# Designing a nanobody against an ASCH domain protein

The target, an ASCH domain-containing protein from Piscirickettsiaceae: MKALIIKQPWVDLILSGKKTWEMRSRPTNIRGRIGIIEQGTGLIVGEVKVSYSMPFEANELSSSFYYRNHRIKDIDVLKKYRHAWVFEDAKRYEKPIPYKHPQGAVVWVNIGEPACDSARIKGQQP

The starting nanobody: DVQLVESGGGLVQPGGSLRLSCAASGDISSFYLMGWYRQAPGKQRELVATIFLRDEKAYADSVKGRFTISRDNAKNTVYLQMNSLRPEDTAVYYCNAKELISSDGTAKYWGQGTLVTVSS

Predicted complex (target, then binder):
Amino acid sequence: MKALIIKQPWVDLILSGKKTWEMRSRPTNIRGRIGIIEQGTGLIVGEVKVSYSMPFEANELSSSFYYRNHRIKDIDVLKKYRHAWVFEDAKRYEKPIPYKHPQGAVVWVNIGEPACDSARIKGQQP
Amino acid sequence: DVQLVESGGGLVQPGGSLRLSCAASGDISSFYLMGWYRQAPGKQRELVATIFLRDEKAYADSVKGRFTISRDNAKNTVYLQMNSLRPEDTAVYYCNAKELISSDGTAKYWGQGTLVTVSS
């Protein structure tokens, strides 16, 4: 599973469903469920489904029309980050999951099934 | 090539209602965005309402609570229900659609417009 590193307050807006558009400088081909890492915690705090990505013109984003979707007030950010990664079915974990942060990772983290599955298999085998 | 045809415009008294339709010649499930713009005489075209692939909706502040955008994928049609109409809603209403043709390329389609006149 891949996980995306996100700062507060955006984590809470995403996991509550209030922010459905994560604005980026490039489109994404990632689809399906991804984890959400709260930057600075060492924890995966929830997950979302990545549905698709779509481009916008800067003038479309800078108006208040789409504010509820992207939650960004800084016009200079919206001039640079004009690809919406569309999230759906946000879930906050009741118990956040620790992960091993790779050296230098700033955006994406590969969680790696074998490490997590080994820990779960030992303690939670059905 | 996709064609968009608006209908349902006309003359109506203030406080009245109209339902605009935008019929597409192709499958609207490929559009990530469909919407309604309007242009009053001597003014710039303004965005009124949009509907996205997963039925997310956005409205101009001037029409919130009065206008509702919806779609029927089986009929390849997008609707704008306009209630509590005011003289300032008088405009030509245009349907718009966007289709993703590559990872960062889009195709944009416009209808020819339908006139709405709100006159006391």
């Amino acid at each position: 599973m891949k996980a995306l590193i996100i700062k507060q307050p955006w984590v809470d807006l995403i996991l509550s469903g209030k922010k459905t558009w994560e604005m980026r400088s490039r489109p994404t081909n990632i689809r399906g469920r991804i984890g959400i890492i709260e930057q600075g915690t060492g924890l995966i705090v929830g997950e979302v489904k990545v549905s698709y990505s779509m481009p916008f013109e800067a003038n479309e984003l800078s108006s208040s029309f789409y504010y509820r979707n992207h939650r960004i007030k800084d016009i200079d950010v919206l001039k640079k980050y004009r690809h919406a990664w569309v999230f759906e079915d946000a879930k906050r974990y009741e118990k956040p999951i620790p992960y091993k942060h790779p050296q230098g990772a700033v955006v994406w983290v590969n969680i790696g099934e074998p490490a997590c599955d080994s820990a779960r298999i030992k303690g939670q085998q059905p | 090539d996709v064609q968009l045809v608006e209908s349902g415009g006309g003359l109506v008294q203030p406080g009245g209602s109209l339902r605009l339709s935008c019929a597409a010649s192709g499958d609207i499930s490929s559009f990530y965005l469909m919407g309604w713009y309007r242009q009053a005489p001597g003014k710039q075209r303004e965005l009124v309402a949009t509907i996205f692939l997963r039925d997310e909706k956005a409205y101009a502040d001037s029409v919130k609570g009065r206008f509702t955008i919806s779609r029927d994928n089986a009929k390849n049609t997008v609707y704008l229900q306009m209630n509590s109409l005011r003289p300032e809603d008088t405009a030509v209403y245009y349907c718009n659609a966007k289709e993703l043709i590559s990872s960062d390329g889009t195709a944009k389609y416009w209808g020819q417009g339908t006139l709405v006149t709100v006159s006391s």

The target's site combines strand residues W21 and Y52 to P55, loop residues F56, E57, F65 and Y66, and helical E60, R68 and N69. It offers hydrophobic surface alongside charges of both signs.

Every structure and outcome here is computed, and none is measured. All mutations are in the binder, numbered sequentially along its chain. Each variant is made from and compared with the running best, initially the starting nanobody.

## 1. K98→R, D104→V, T106→A

What would you expect from these CDR3 mutations?

Prediction: Essentially no change, so the start remains the running best. R98 preserves the salt bridge to target E60. V104 gains contact with target P27 as binder S103 loses it, and the smaller A106 only grazes target P55. Gains and losses may cancel.

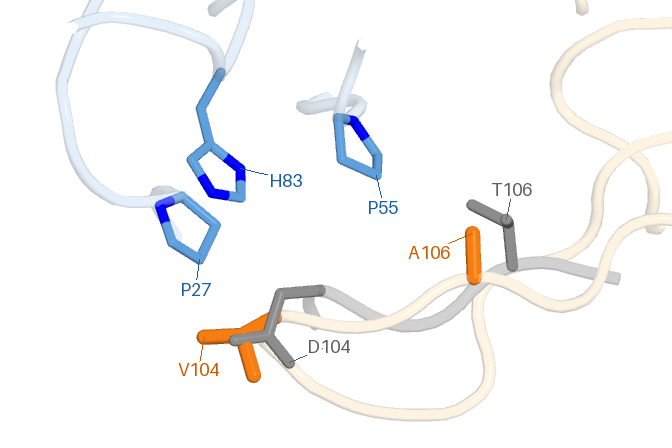
D104→V and T106→A near target P27, P55 and H83, with old side chains gray, new ones orange and target residues blue. Only one of the repeated predictions is pictured each time, with dashes for its possible hydrogen bonds; only those that persist from model to model count as bonds in the text.

## 2. Y32→D

Does Y32→D in CDR1 help or harm binding?

Prediction: It harms. The tyrosine rests against target M54, whereas the aspartate variant has no reliable modelled placement. A short, charged side chain is probably a poor partner for methionine.

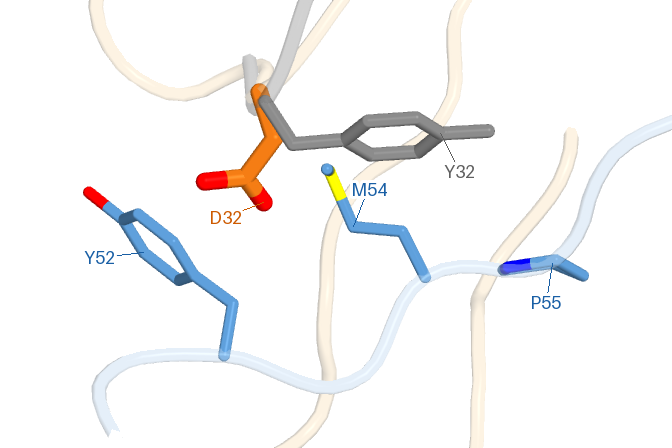
Y32→D beside target Y52, M54 and P55.

## 3. D55→G

Does D55→G in CDR2 make the association less stable?

Prediction: Yes, and the binder's position becomes uncertain. D55 has no lasting contact with the target, so contacts do not explain this. Glycine may loosen the loop.

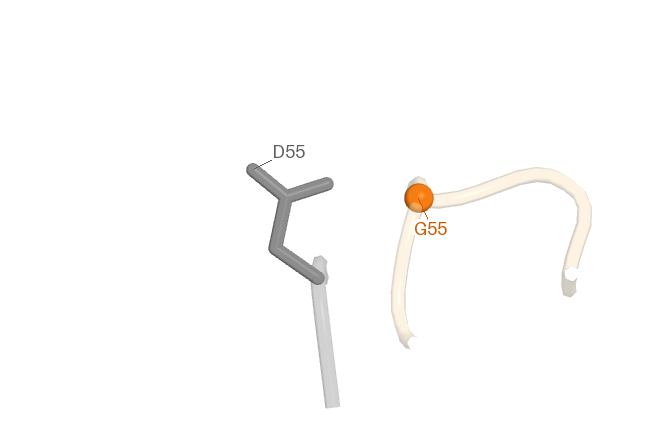
D55→G, with no target residue near enough to draw.

## 4. L100→K

What happens to binding with L100→K in CDR3?

Prediction: It increases, and this variant becomes the running best. Leucine lies against target P55, while lysine hydrogen-bonds to the backbone of target S53, despite the like charge of target R31 nearby. Elsewhere, binder Y32 meets target Y52, binder T50 hydrogen-bonds to target Y66, and binder K108 pairs with target E57. The long, polar-tipped side chain may help seat the whole interface.

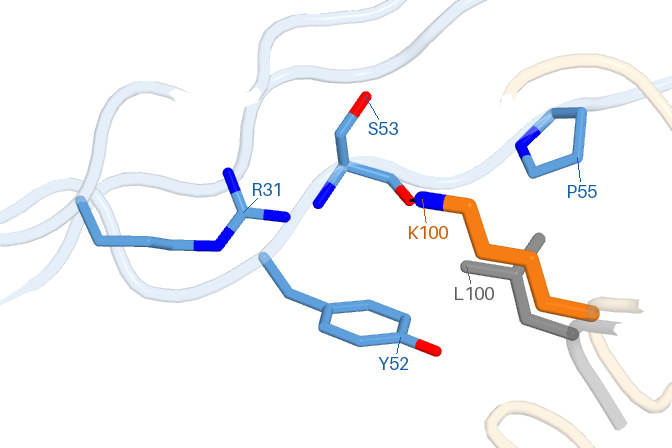
L100→K among target R31, Y52, S53 and P55.

## 5. Y32→D

Would Y32→D give a better binder now that K100 is present?

Prediction: No, a far worse one, with no dependable pose. Binder Y32 here covers target Y52, M54 and P55 and hydrogen-bonds to the P55 backbone. Aspartate seems unable to replace that broad ring.

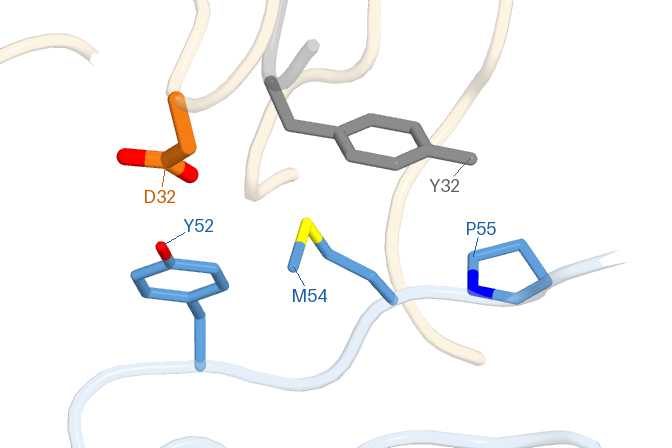
Y32→D against target Y52, M54 and P55.

## 6. Y59→F

What outcome would you anticipate from Y59→F in CDR2?

Prediction: A decline. Only a hydroxyl is removed, and either ring just brushes target F65, so the contacts leave this unexplained.

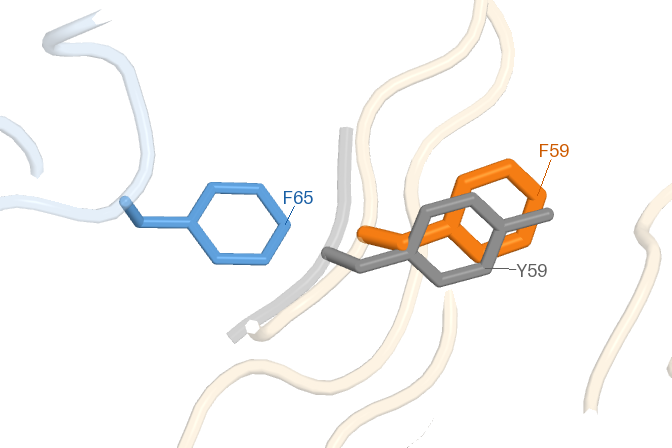
Y59→F near target F65.

## 7. L33→I, T50→N, Y59→L

Do these CDR1 and CDR2 mutations help or harm?

Prediction: They harm. I33 fits against target M54 and F56, N50 keeps threonine's contacts with target F65 and Y66, and L59 stays marginal. However, binder E56 loses its hydrogen bond to target N69, and binder A58 leaves target Y66. Those losses may outweigh the new packing, though no single mutation can be blamed.

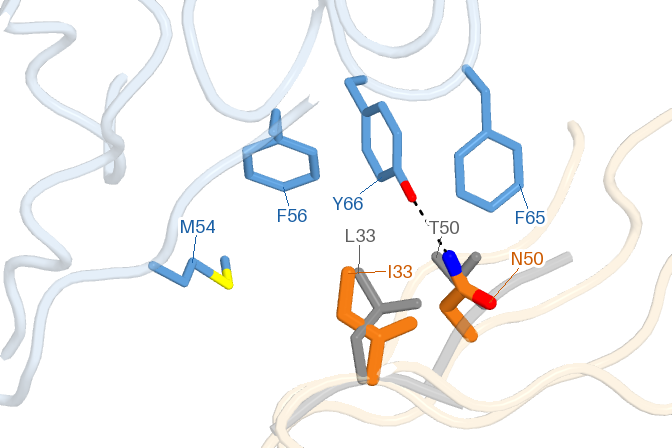
T50→N and L33→I with target M54, F56, F65 and Y66.

## 8. Y32→F, F52→R, D104→N

Do these mutations, one in each CDR, destabilize the association?

Prediction: Yes, greatly, leaving no trustworthy pose. Position 32 loses its hydroxyl, and N104 replaces an aspartate lying against target P27 and H83. Arginine puts a charge where binder F52 nestled among target W21, M54 and Y66. That is a plausible culprit, but it is not tested alone.

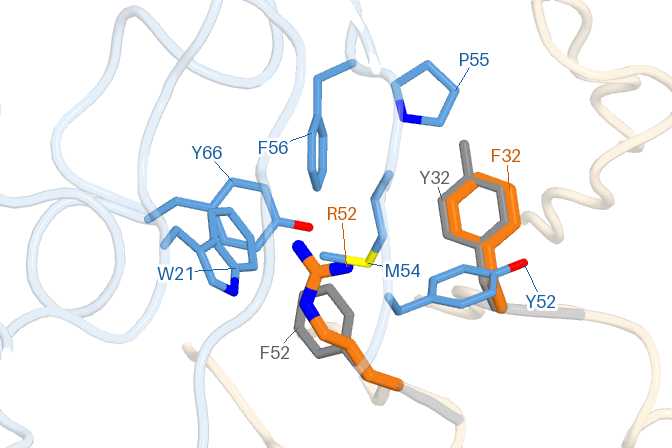
Y32→F and F52→R laid onto the earlier design's pose, near target W21, Y52, M54, P55 and Y66.

## 9. S30→R, R54→G, A58→N

Where does binding go with these CDR1 and CDR2 mutations?

Prediction: It decreases. Position 30 has no steady target contact either way. G54 gives up a salt bridge to target E88 and a like-charge approach to target K49, gaining a backbone hydrogen bond to target Y52. N58 stays against target F65 and Y66 and hydrogen-bonds to target N69. The lost bridge or a polar group beside the rings could be responsible.

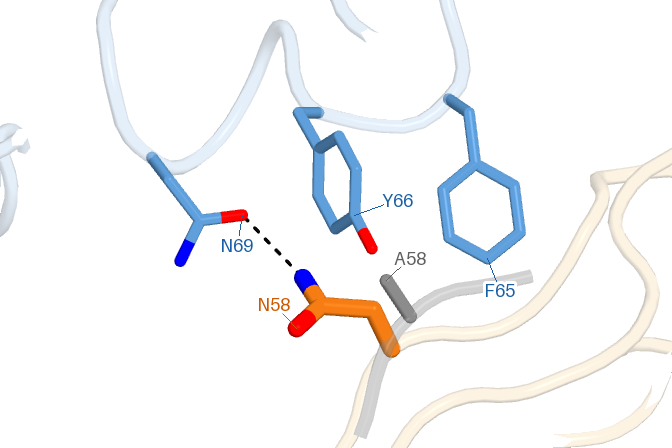
A58→N beside target F65, Y66 and N69.

## 10. E56→G, Y59→E, T106→V

Would these CDR2 and CDR3 mutations make a better binder?

Prediction: Yes, a far better one, which becomes the running best. G56 drops glutamate's hydrogen bonds to target T20 and N69, E59 still only skims target F65, and V106 keeps threonine's contact with target P55. Binder L53 gains target M54 and V86, and binder K100 gains target Y52, while binder L47 leaves target Y66.

Valine's nonpolar surface suits proline, and removing E56 may let CDR2 settle closer, but the credit belongs to the group.

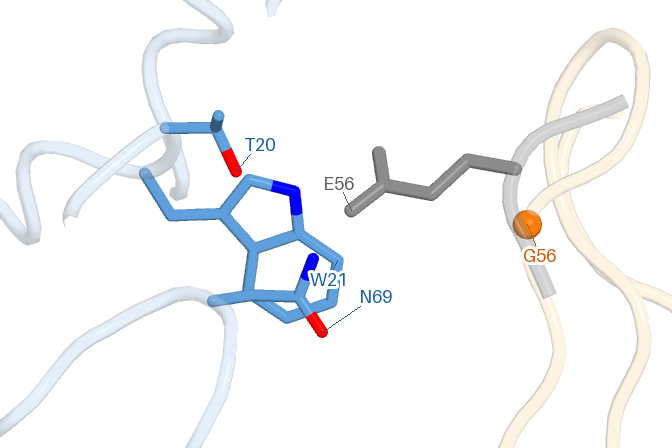
E56→G near target T20, W21 and N69.

## 11. A58→D

What would you expect from A58→D in CDR2?

Prediction: A steep decline. Alanine touches target F65 and Y66, while aspartate keeps F65 and forms a salt bridge with target R68, as does binder D61. Binder T50 loses its hydrogen bond to target Y66, and binder L53 leaves target M54 and V86. The new charge pairs apparently cannot repay the disturbed fit.

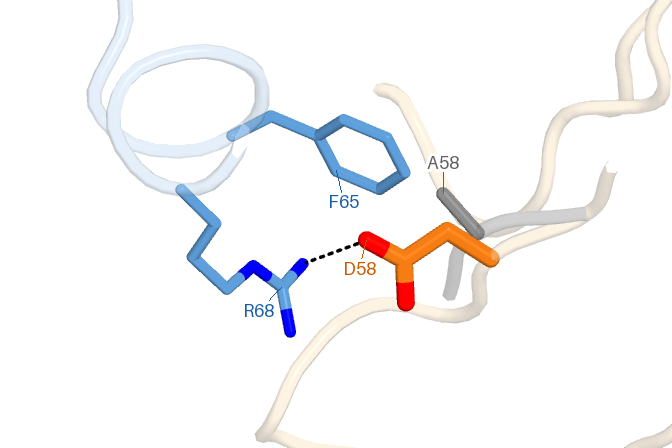
A58→D with target F65 and R68, the old binder laid onto the new pose.

## 12. A58→K, D104→I, V106→W

Do these CDR2 and CDR3 mutations help or harm binding?

Prediction: They harm it badly. K58 adds a hydrogen bond to target N69, I104 lies along target P27 to N29, and W106 spreads over target Y52 to P55. But the pose shifts: binder Y32 loses its packing and hydrogen bond at target P55, and binder F52 leaves target M54. The extra bulk seems to displace more valuable contacts.

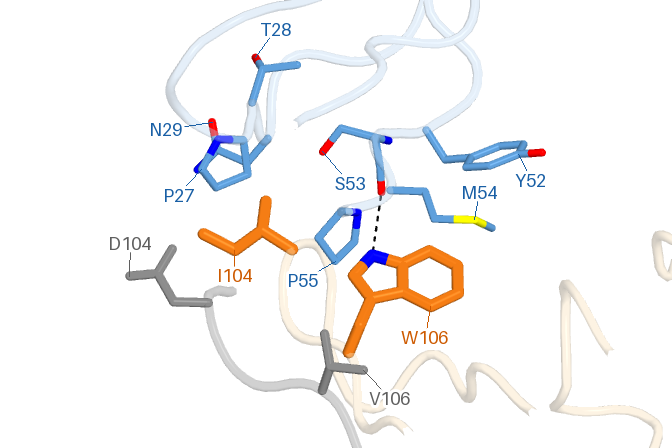
V106→W and D104→I along target P27 to N29 and Y52 to P55.

## 13. K98→N

Does K98→N in CDR3 leave the complex less stable?

Prediction: Yes, much less. The salt bridge to target E60 becomes a neutral hydrogen bond, and binder T50 and L53 lose the same contacts as in variant 11. Since arginine keeps the bridge in variant 1 without an overall loss, a long, positive side chain probably matters here.

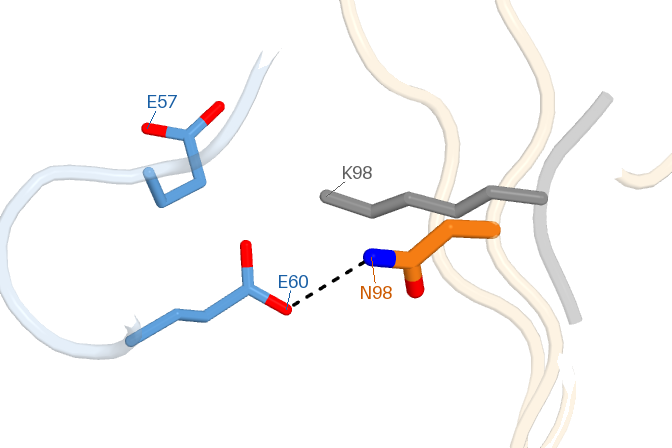
K98→N near target E57 and E60.

## 14. Y32→D

What happens to binding if Y32→D joins G56, E59 and V106?

Prediction: It falls sharply, and no pose is convincing. The earlier gains do not appear to cover for the tyrosine's contacts with target Y52, M54 and P55.

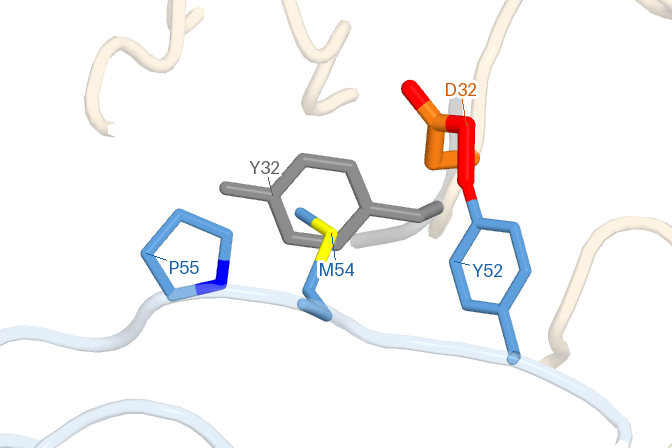
Y32→D facing target Y52, M54 and P55.

## 15. F52→W, S102→R, G105→R

Would these CDR2 and CDR3 mutations improve the binder?

Prediction: Yes, and this variant becomes the running best. W52 keeps phenylalanine's contacts with target W21 and M54 but not Y66, which binder L47 regains. Binder L53 leaves target M54 and V86. Positions 102 and 105 make no steady target contact before or after. The larger ring may fill its hydrophobic site better, but the contacts do not settle the cause.

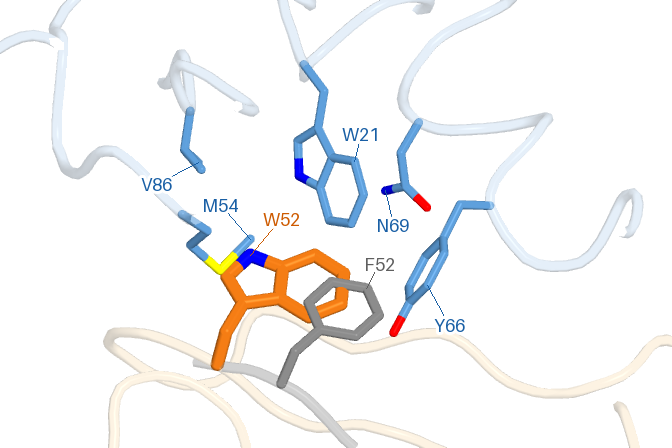
F52→W among target W21, M54, Y66, N69 and V86.

## 16. S30→R, L53→I, A58→D

What do you anticipate from these CDR1 and CDR2 mutations?

Prediction: A large decline. R30 finds no steady partner, and I53 touches target Y52 as leucine does. D58 again trades target Y66 for a salt bridge with target R68, and binder T50 loses its hydrogen bond to target Y66. The resemblance to variant 11 points to the aspartate.

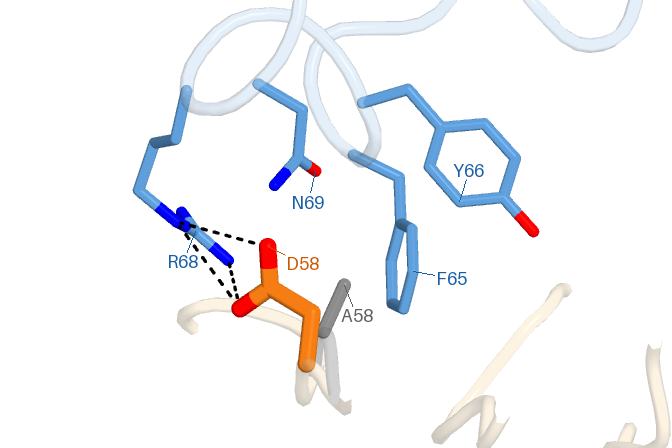
A58→D near target F65, Y66, R68 and N69.

## 17. Y32→D

Does Y32→D help or harm the design carrying W52?

Prediction: It harms severely, and the pose is again uncertain. Losing the ring against target Y52, M54 and P55, along with its backbone hydrogen bond, is the likely reason.

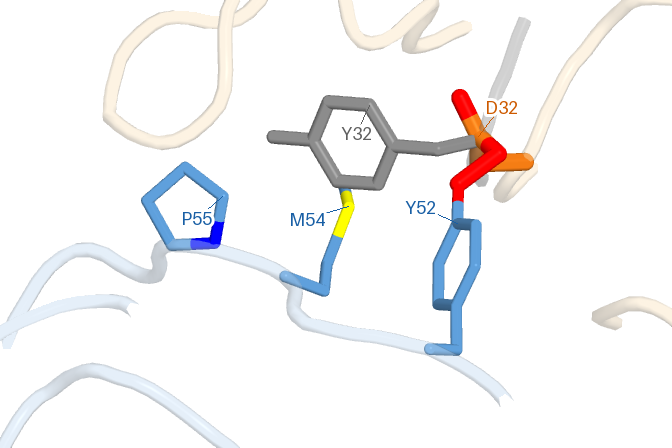
Y32→D next to target Y52, M54 and P55.

## The final design

The best design overall is variant 15: DVQLVESGGGLVQPGGSLRLSCAASGDISSFYLMGWYRQAPGKQRELVATIWLRDGKAEADSVKGRFTISRDNAKNTVYLQMNSLRPEDTAVYYCNAKEKIRSDRVAKYWGQGTLVTVSS

It carries F52→W, E56→G, Y59→E, L100→K, S102→R, G105→R and T106→V. Its interface is modelled with confidence, and its predicted binding is far better than the start's.

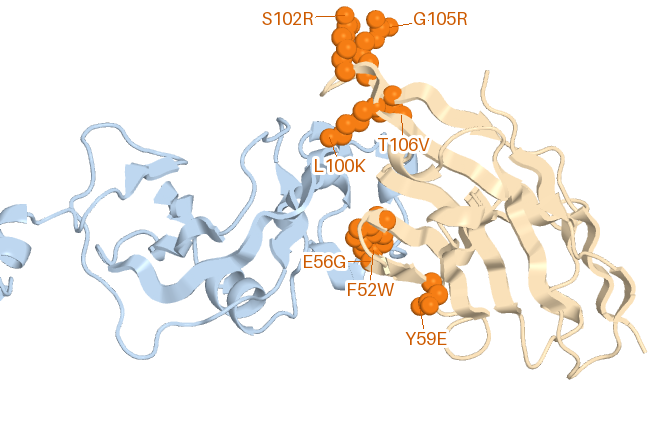
The final complex, target pale blue and binder pale orange, with side chains that differ from the start as orange spheres.

## What this target wants

The predictions favor covering the target's Y52 to P55 stretch with binder Y32, supported by L53, V106 and a K100 that reaches the target's S53 backbone. They favor an aromatic ring at binder position 52 against target W21 and M54.

At target F65 and Y66, the preferred arrangement is a small, nonpolar binder A58, flanked by L47, A60 and a hydrogen-bonding T50. Long, positive side chains at binder positions 98 and 108 complement target E60 and E57.

The predictions disfavor aspartate at binder positions 32 and 58, asparagine at 98, glycine at 55 and phenylalanine at 59. Arginine at 52, tryptophan at 106 and asparagine or lysine at 58 are suspect, though tried only in combination. An added salt bridge or hydrogen bond seems a poor trade when it disturbs the packing on the target's hydrophobic surface.